Editing a minibinder against a Clostridium acetyltransferase

The target is an acetyltransferase (GNAT) family protein from Clostridium.

Target sequence: MEEINIRKADVKDFNFIASLSKQMGYEVSIEDVVCRYSYMVNNSNSLLLVAEENQEVVGWIQSEVHSKLGKYNFAMISGLVVDKNHRNKGIGTELILNTEKWCNKRGCYGVSLSSGKERKEAHNLYKKLGYINKEKYYFFYKILNKVTR

Starting binder: MKPEYMSKKDFEKFLEEVKKILKEEKKKGKSNEEIFKALNELALKHTFLLSEEQAEKLKKVLSENLDGLDIELEPMQVGKKAYLIIKAKEED

The predicted pose of the binder on its target:
Amino acid sequence: MEEINIRKADVKDFNFIASLSKQMGYEVSIEDVVCRYSYMVNNSNSLLLVAEENQEVVGWIQSEVHSKLGKYNFAMISGLVVDKNHRNKGIGTELILNTEKWCNKRGCYGVSLSSGKERKEAHNLYKKLGYINKEKYYFFYKILNKVTR
Amino acid sequence: MKPEYMSKKDFEKFLEEVKKILKEEKKKGKSNEEIFKALNELALKHTFLLSEEQAEKLKKVLSENLDGLDIELEPMQVGKKAYLIIKAKEED
């Protein structure tokens, strides 16, 4: 049985993280991963975990705790990727559970995320893990600066 | 092709930019986390390797200006480029 190791990301993981991020449809260079990591590595409110199997990174999860007024701080999962060839092996579950463990140690009230309506397999996973879909709220956004390619 | 070590002249210029950031961000009352962000933004503009002597000198300047924190410098080679990531060493 293959062992899955969940741990904090470090610089040796960057090639895997870039490759996995492209599976989400992002245009991600290794330089983009370096930049993201450099902003997170000294930020106690940020967490980037990897799932390692046989010395290969096969998934990652990113989350942030935002300072807010009030007592109901949430950690927001901002990204979750499991290699398409390693799905249905509990890797996503392990990444989420380890994020929840980190949040508990910080005293967060809970963990939240947003997910596109089309991602039904991911939604089933979240429900199975106890996440509640709160359909009361609309998602609004405004693009201020277009990304140049 | 391998990334190059930073010349003595370029390193002294880089170090002066680091000292400037430390002075300005501390004057603004920025936290250590915010200062590390600014330092890493500067470091990302440069593709270089540091000699052991240069690395120790940089760590000393950073530690002296960041409450005596133990500084780790993590080089990351990406093809022909080497990036430097500056972080505080976590306590055991």

All structures and binding outcomes described here were computed, not measured.

The first variant was Y83R+I85Q+A88H, and its predicted effect was negative, so the starting binder remained the reference. On the binder's second strand, Y83 had rested against the target's E31 and V34, I85 had met its F14 and Y37, and the backbone of A88 had hydrogen bonded to its N42. The variant had no reliable placement on the target. Polar side chains may suit that largely hydrophobic surface poorly, though no single edit could be blamed.

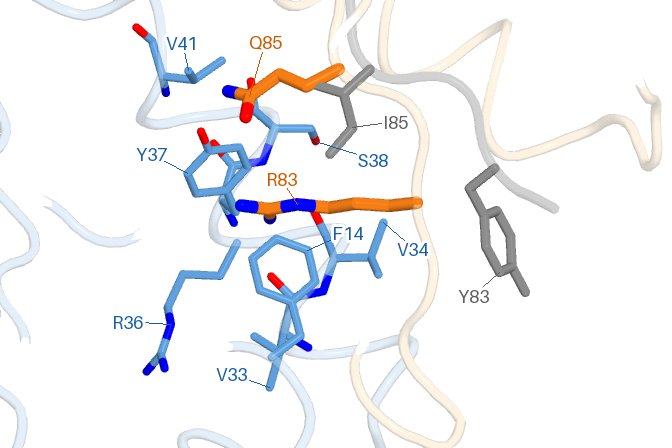
I85Q and Y83R overlaid on the reference pose near the target's F14, V34 and Y37, with old side chains gray, new ones orange and target residues blue. Dashes in these pictures mark polar contacts in a single prediction; the text follows the consensus of the predictions, so the two can differ.

E74M+M76D+K81R had a negative predicted effect and was dropped. The binder's first strand had touched the target's V11 through E74, and both V11 and F14 through M76, while K81 on the second strand had only grazed the target's E31. No dependable binding arrangement emerged. Aspartate is a plausible culprit, since burying its charge against valine and phenylalanine would be costly.

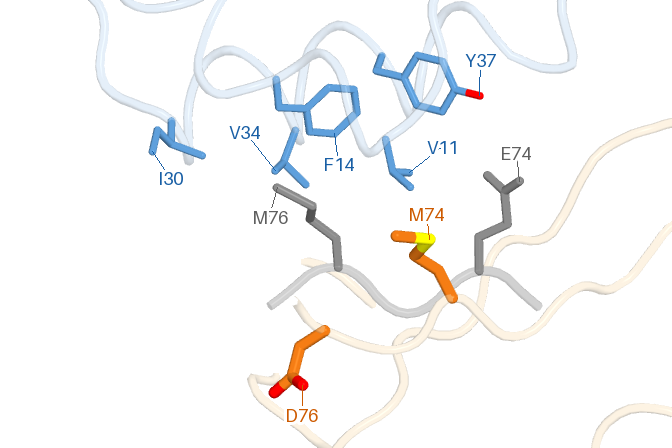
E74M and M76D overlaid on the reference pose near the target's V11 and F14.

For E74L alone, the predicted effect was positive, and this variant became the reference. Leucine kept glutamate's contact with the target's V11, and the binder's I85 gained one with the target's S38. The likely benefit was a better chemical match, with a hydrocarbon side chain replacing a charged one beside a nonpolar residue.

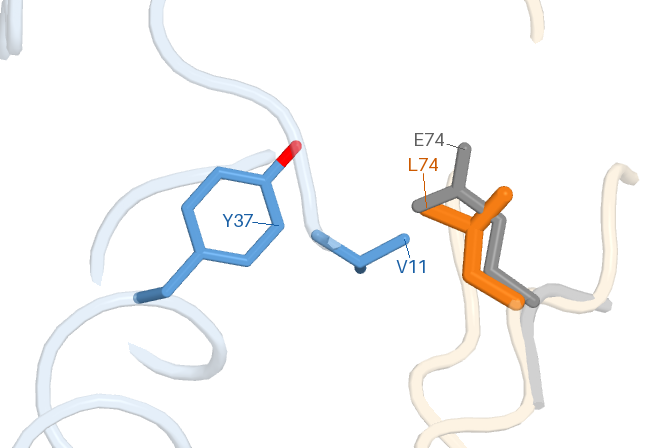
E74L beside the target's V11 and Y37.

F36H+L44D, both in the binder's second helix, had a strongly negative predicted effect and was discarded. F36 had lain against the target's N42, and L44 against its C35. With both made more polar, the binder could not be placed with confidence. Lost nonpolar contact, a destabilized helix or both could have been responsible.

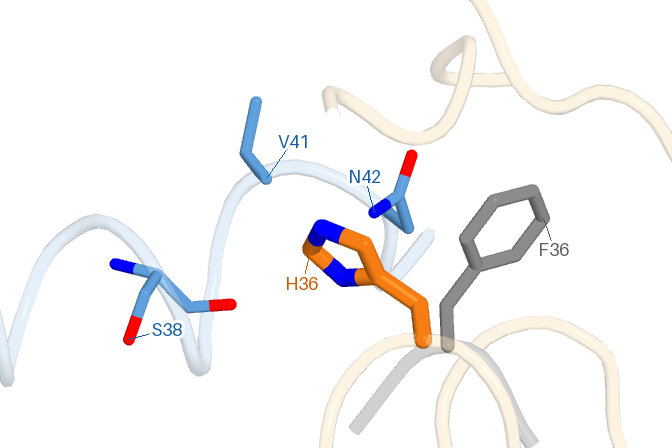
F36H overlaid on the reference pose near the target's S38, V41 and N42.

The predicted effect of E33D was negative, leaving the reference unchanged. From the second helix, the binder's E33 had touched N42 and N43 in a target loop and hydrogen bonded to S44, including its backbone. Aspartate preserved the hydrogen bonds and the N43 contact but no longer reached N42. Being one carbon shorter apparently mattered, even with the same charge.

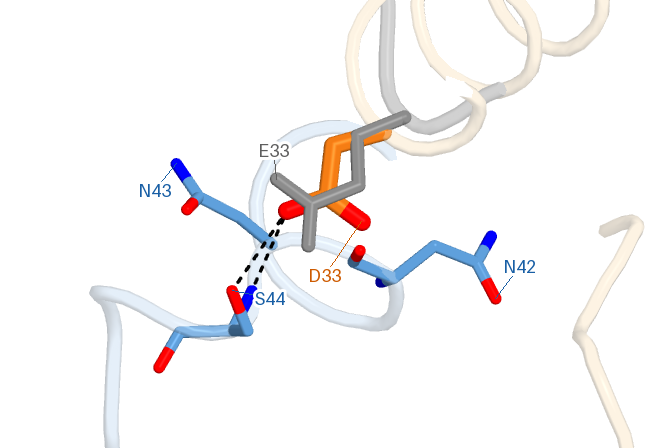
E33D beside the target's N42, N43 and S44.

M76L+V78E was neutral in its predicted effect and was not kept. On the binder's first strand, L76 retained the target's F14 but exchanged V11 for I30. E78 stayed against the target's I30, as valine had, and added a hydrogen bond to its N15. The binder's K81 also formed a salt bridge with the target's E31. These new polar contacts brought no net gain.

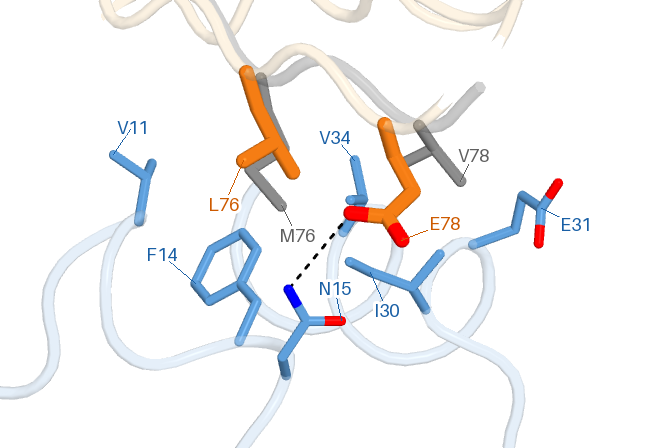
M76L and V78E near the target's V11, F14, N15 and I30.

With M76V+I85H, the predicted effect was strongly negative, and the reference stood. The binder's M76 had covered the target's V11 and F14, while I85 had sat among its F14, V34, Y37 and S38. The variant's position on the target was uncertain. A shorter side chain at 76 and a polar ring at 85 may have weakened the same hydrophobic patch from both sides.

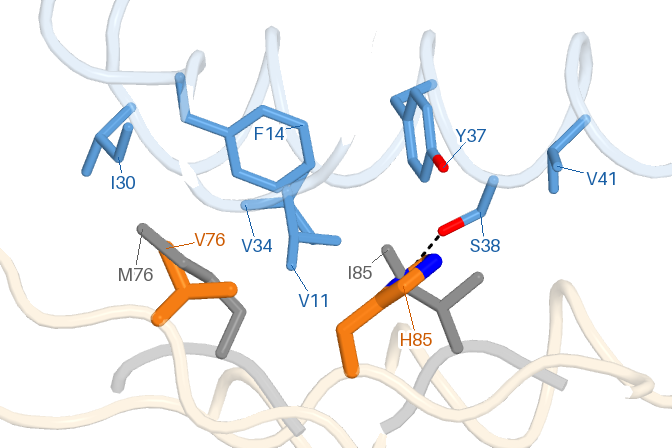
I85H and M76V near the target's V11, F14, V34 and Y37.

Y83A produced a negative predicted effect and was set aside. The tyrosine on the binder's second strand had leaned on the target's E31 and V34, whereas alanine made no lasting contact. The binder's M76 picked up V34, but apparently could not compensate. This lone edit suggested that the ring's coverage of the target helix was useful.

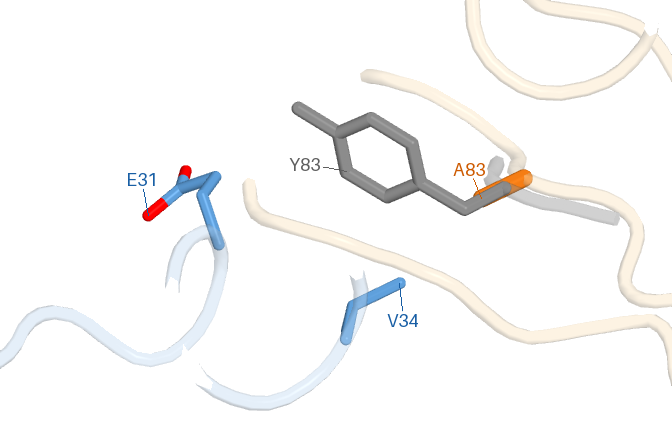
Y83A beside the target's E31 and V34.

E41I+I86H gave a strongly negative predicted effect and was not carried forward. E41, in the binder's second helix, had touched the target's Y39, and the backbone of I86, in the second strand, had hydrogen bonded to the target's N42. No trustworthy arrangement was found for the variant. Histidine can make the same backbone bond, so the contacts did not explain the loss, although a disturbed binder fold was possible.

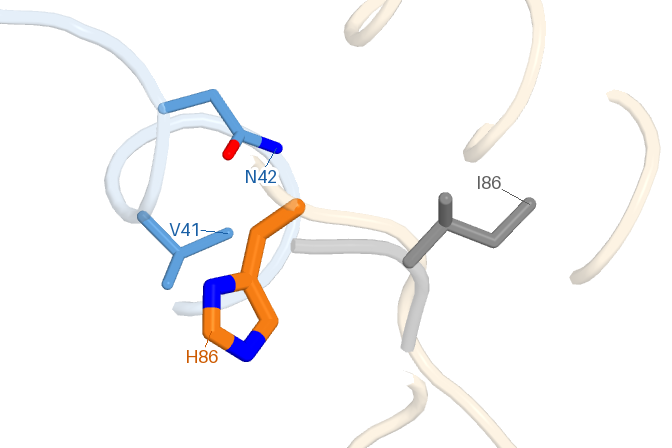
I86H overlaid on the reference pose near the target's V41 and N42.

For E41Y+L74I, the predicted effect was neutral, so the reference stayed. The binder's Y41 still touched the target's Y39, and I74 still met its V11. Along the binder's second helix, L44 gained contact with Y39 as K37 lost it, and N40 added a hydrogen bond to the backbone of the target's S38. Isoleucine seemed an adequate substitute for leucine, at least in this pairing.

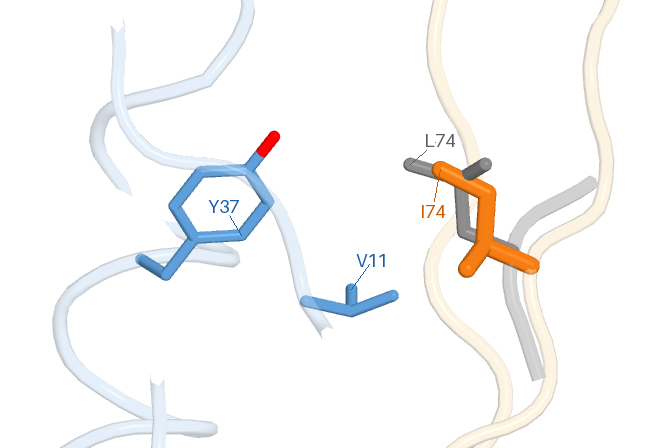
L74I beside the target's V11 and Y37.

M76F+A88I had a positive predicted effect and became the reference. The binder's F76 kept the target's V11 and F14 and extended to V34. I88 kept the backbone hydrogen bond to the target's N42 and also nestled against that residue. Both larger side chains plausibly filled space at the interface, so neither could take sole credit. Elsewhere, the binder's E41 gained a hydrogen bond to the target's Y39, and L44 shifted from the target's C35 to V34. The binder's N40 and Y83 lost the target's S38 and E31, respectively.

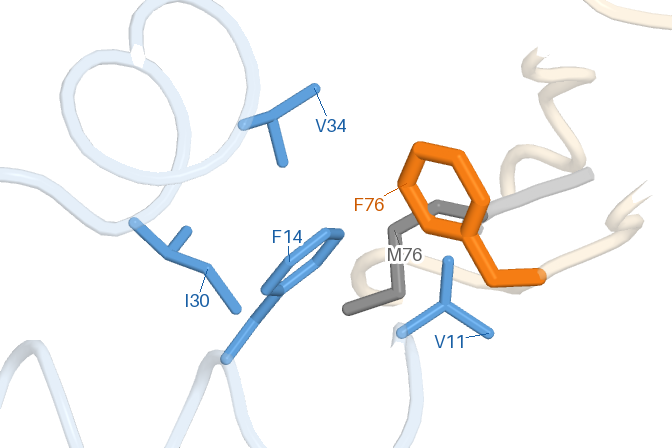
M76F among the target's V11, F14, I30 and V34.

The predicted effect of E33L+L74Y was strongly negative, and the variant was discarded. In this reference, the binder's E33 had hydrogen bonded to the target's N43; leucine still touched N43 but could not make that bond. On the binder's first strand, L74 had met the target's V11 and Y37, while tyrosine met only V11. A missing polar partner for the loop and an awkward fit for the ring could each have contributed, despite a regained contact between the binder's N40 and the target's S38.

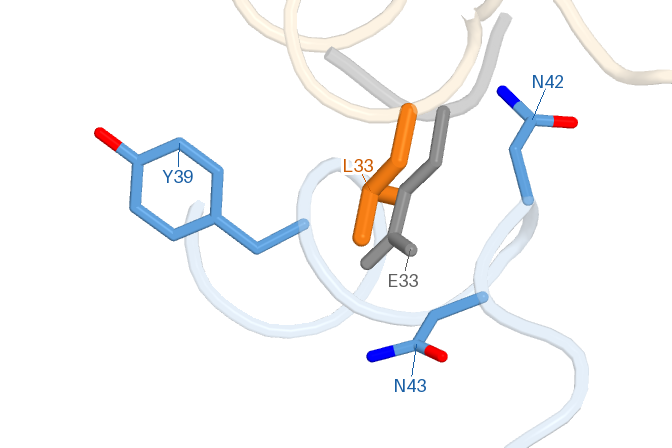
E33L near the target's Y39, N42 and N43.

F36M+P75V+V78D had a positive predicted effect and was adopted as the reference. The binder's M36 kept the contact with the target's N42, and V75, like the proline before it, only brushed the target's V11. D78 largely withdrew from the target's I30, which the binder's F76 now reached. The binder's K81 formed a salt bridge with the target's E31, L44 moved from the target's V34 back to C35, and E41 lost its hydrogen bond to the target's Y39. Valine suits a strand better than proline and may have helped position F76, but the three edits were not tested separately.

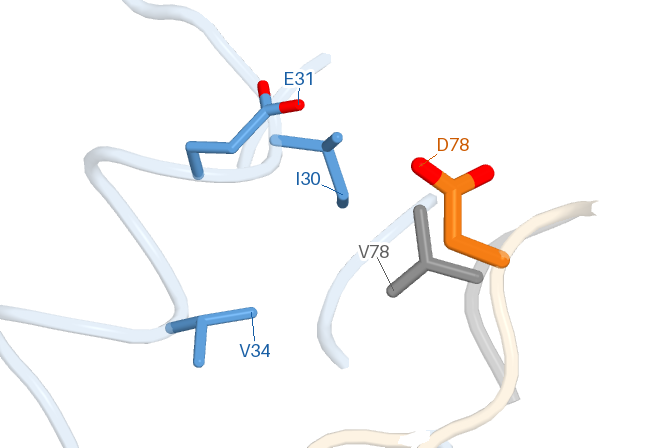
V78D near the target's I30, E31 and V34.

D78S was neutral in its predicted effect, and aspartate was retained. Both side chains merely skimmed the target's I30, and the binder's N40 gained contact with the target's S38. The negative charge at binder position 78 therefore seemed dispensable.

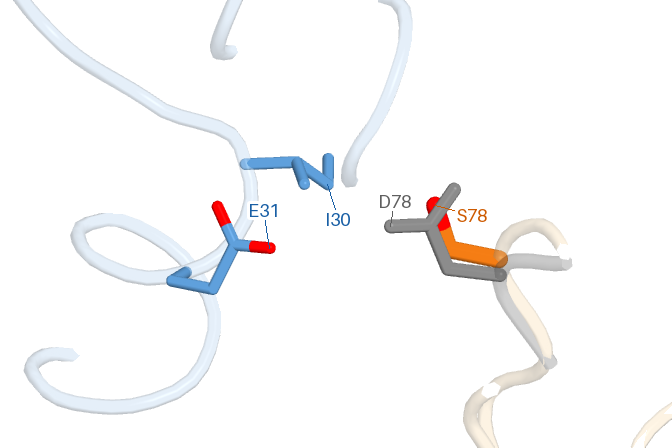
D78S near the target's I30 and E31.

With M1G+F11Y, the predicted effect was neutral, and the reference was kept. Neither position, at the binder's N-terminus and in its first helix, held a consistent contact with the target before or after, which fit the lack of change.

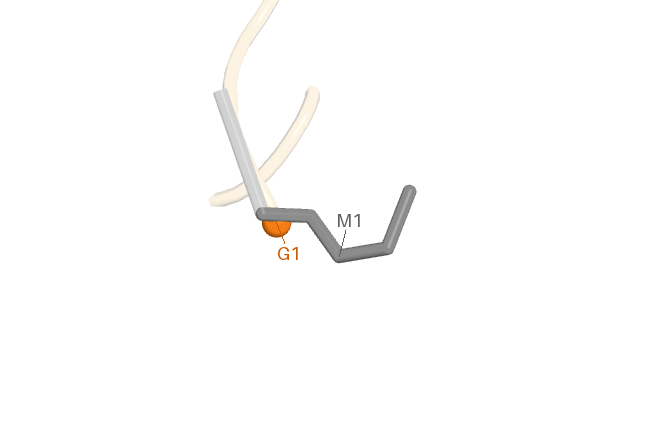
M1G, with no target residue close enough to be drawn.

The best design overall carried F36M+E74L+P75V+M76F+V78D+A88I. Its predicted binding was far better than that of the starting binder, and its interface was modelled with confidence.

Final binder: MKPEYMSKKDFEKFLEEVKKILKEEKKKGKSNEEIMKALNELALKHTFLLSEEQAEKLKKVLSENLDGLDIELLVFQDGKKAYLIIKIKEED

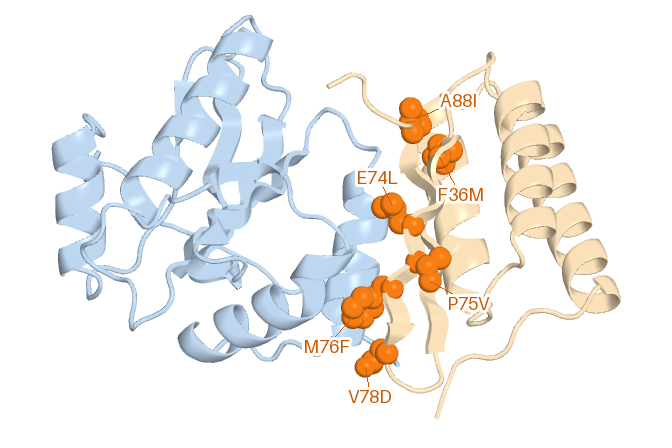
The whole final complex, with the target pale blue, the binder pale orange and side chains that differ from the start as orange spheres.

Against this target, the predictions favor hydrophobic coverage of the patch formed by its V11, F14, I30, V34 and Y37. That means leucine or perhaps isoleucine at binder position 74, a large nonpolar residue such as phenylalanine at 76, tyrosine at 83 and isoleucine at 85. On the binder's second helix, they favor keeping L44 against the target's C35 and S38.

At the target's N42 to S44 loop, the predictions favor glutamate at binder position 33, for both reach and hydrogen bonding, and nonpolar side chains such as M36 and I88 against the target's N42. The backbones of the binder's I86 and I88 also bonded to that asparagine. Around the edges, the binder's K81 and E90 formed salt bridges with the target's E31 and K8, and its K87 lay against the target's V41, though their individual value was not established. Binder position 78 appeared tolerant of polar residues.

The clearest things to avoid are shortening the binder's E33 and trimming its Y83 to alanine, each predicted to be unfavorable alone. Evidence from combined edits also argues against polar or charged residues at binder positions 36, 44, 76, 85 and 86, and more tentatively against leucine at 33, tyrosine at 74 and valine at 76.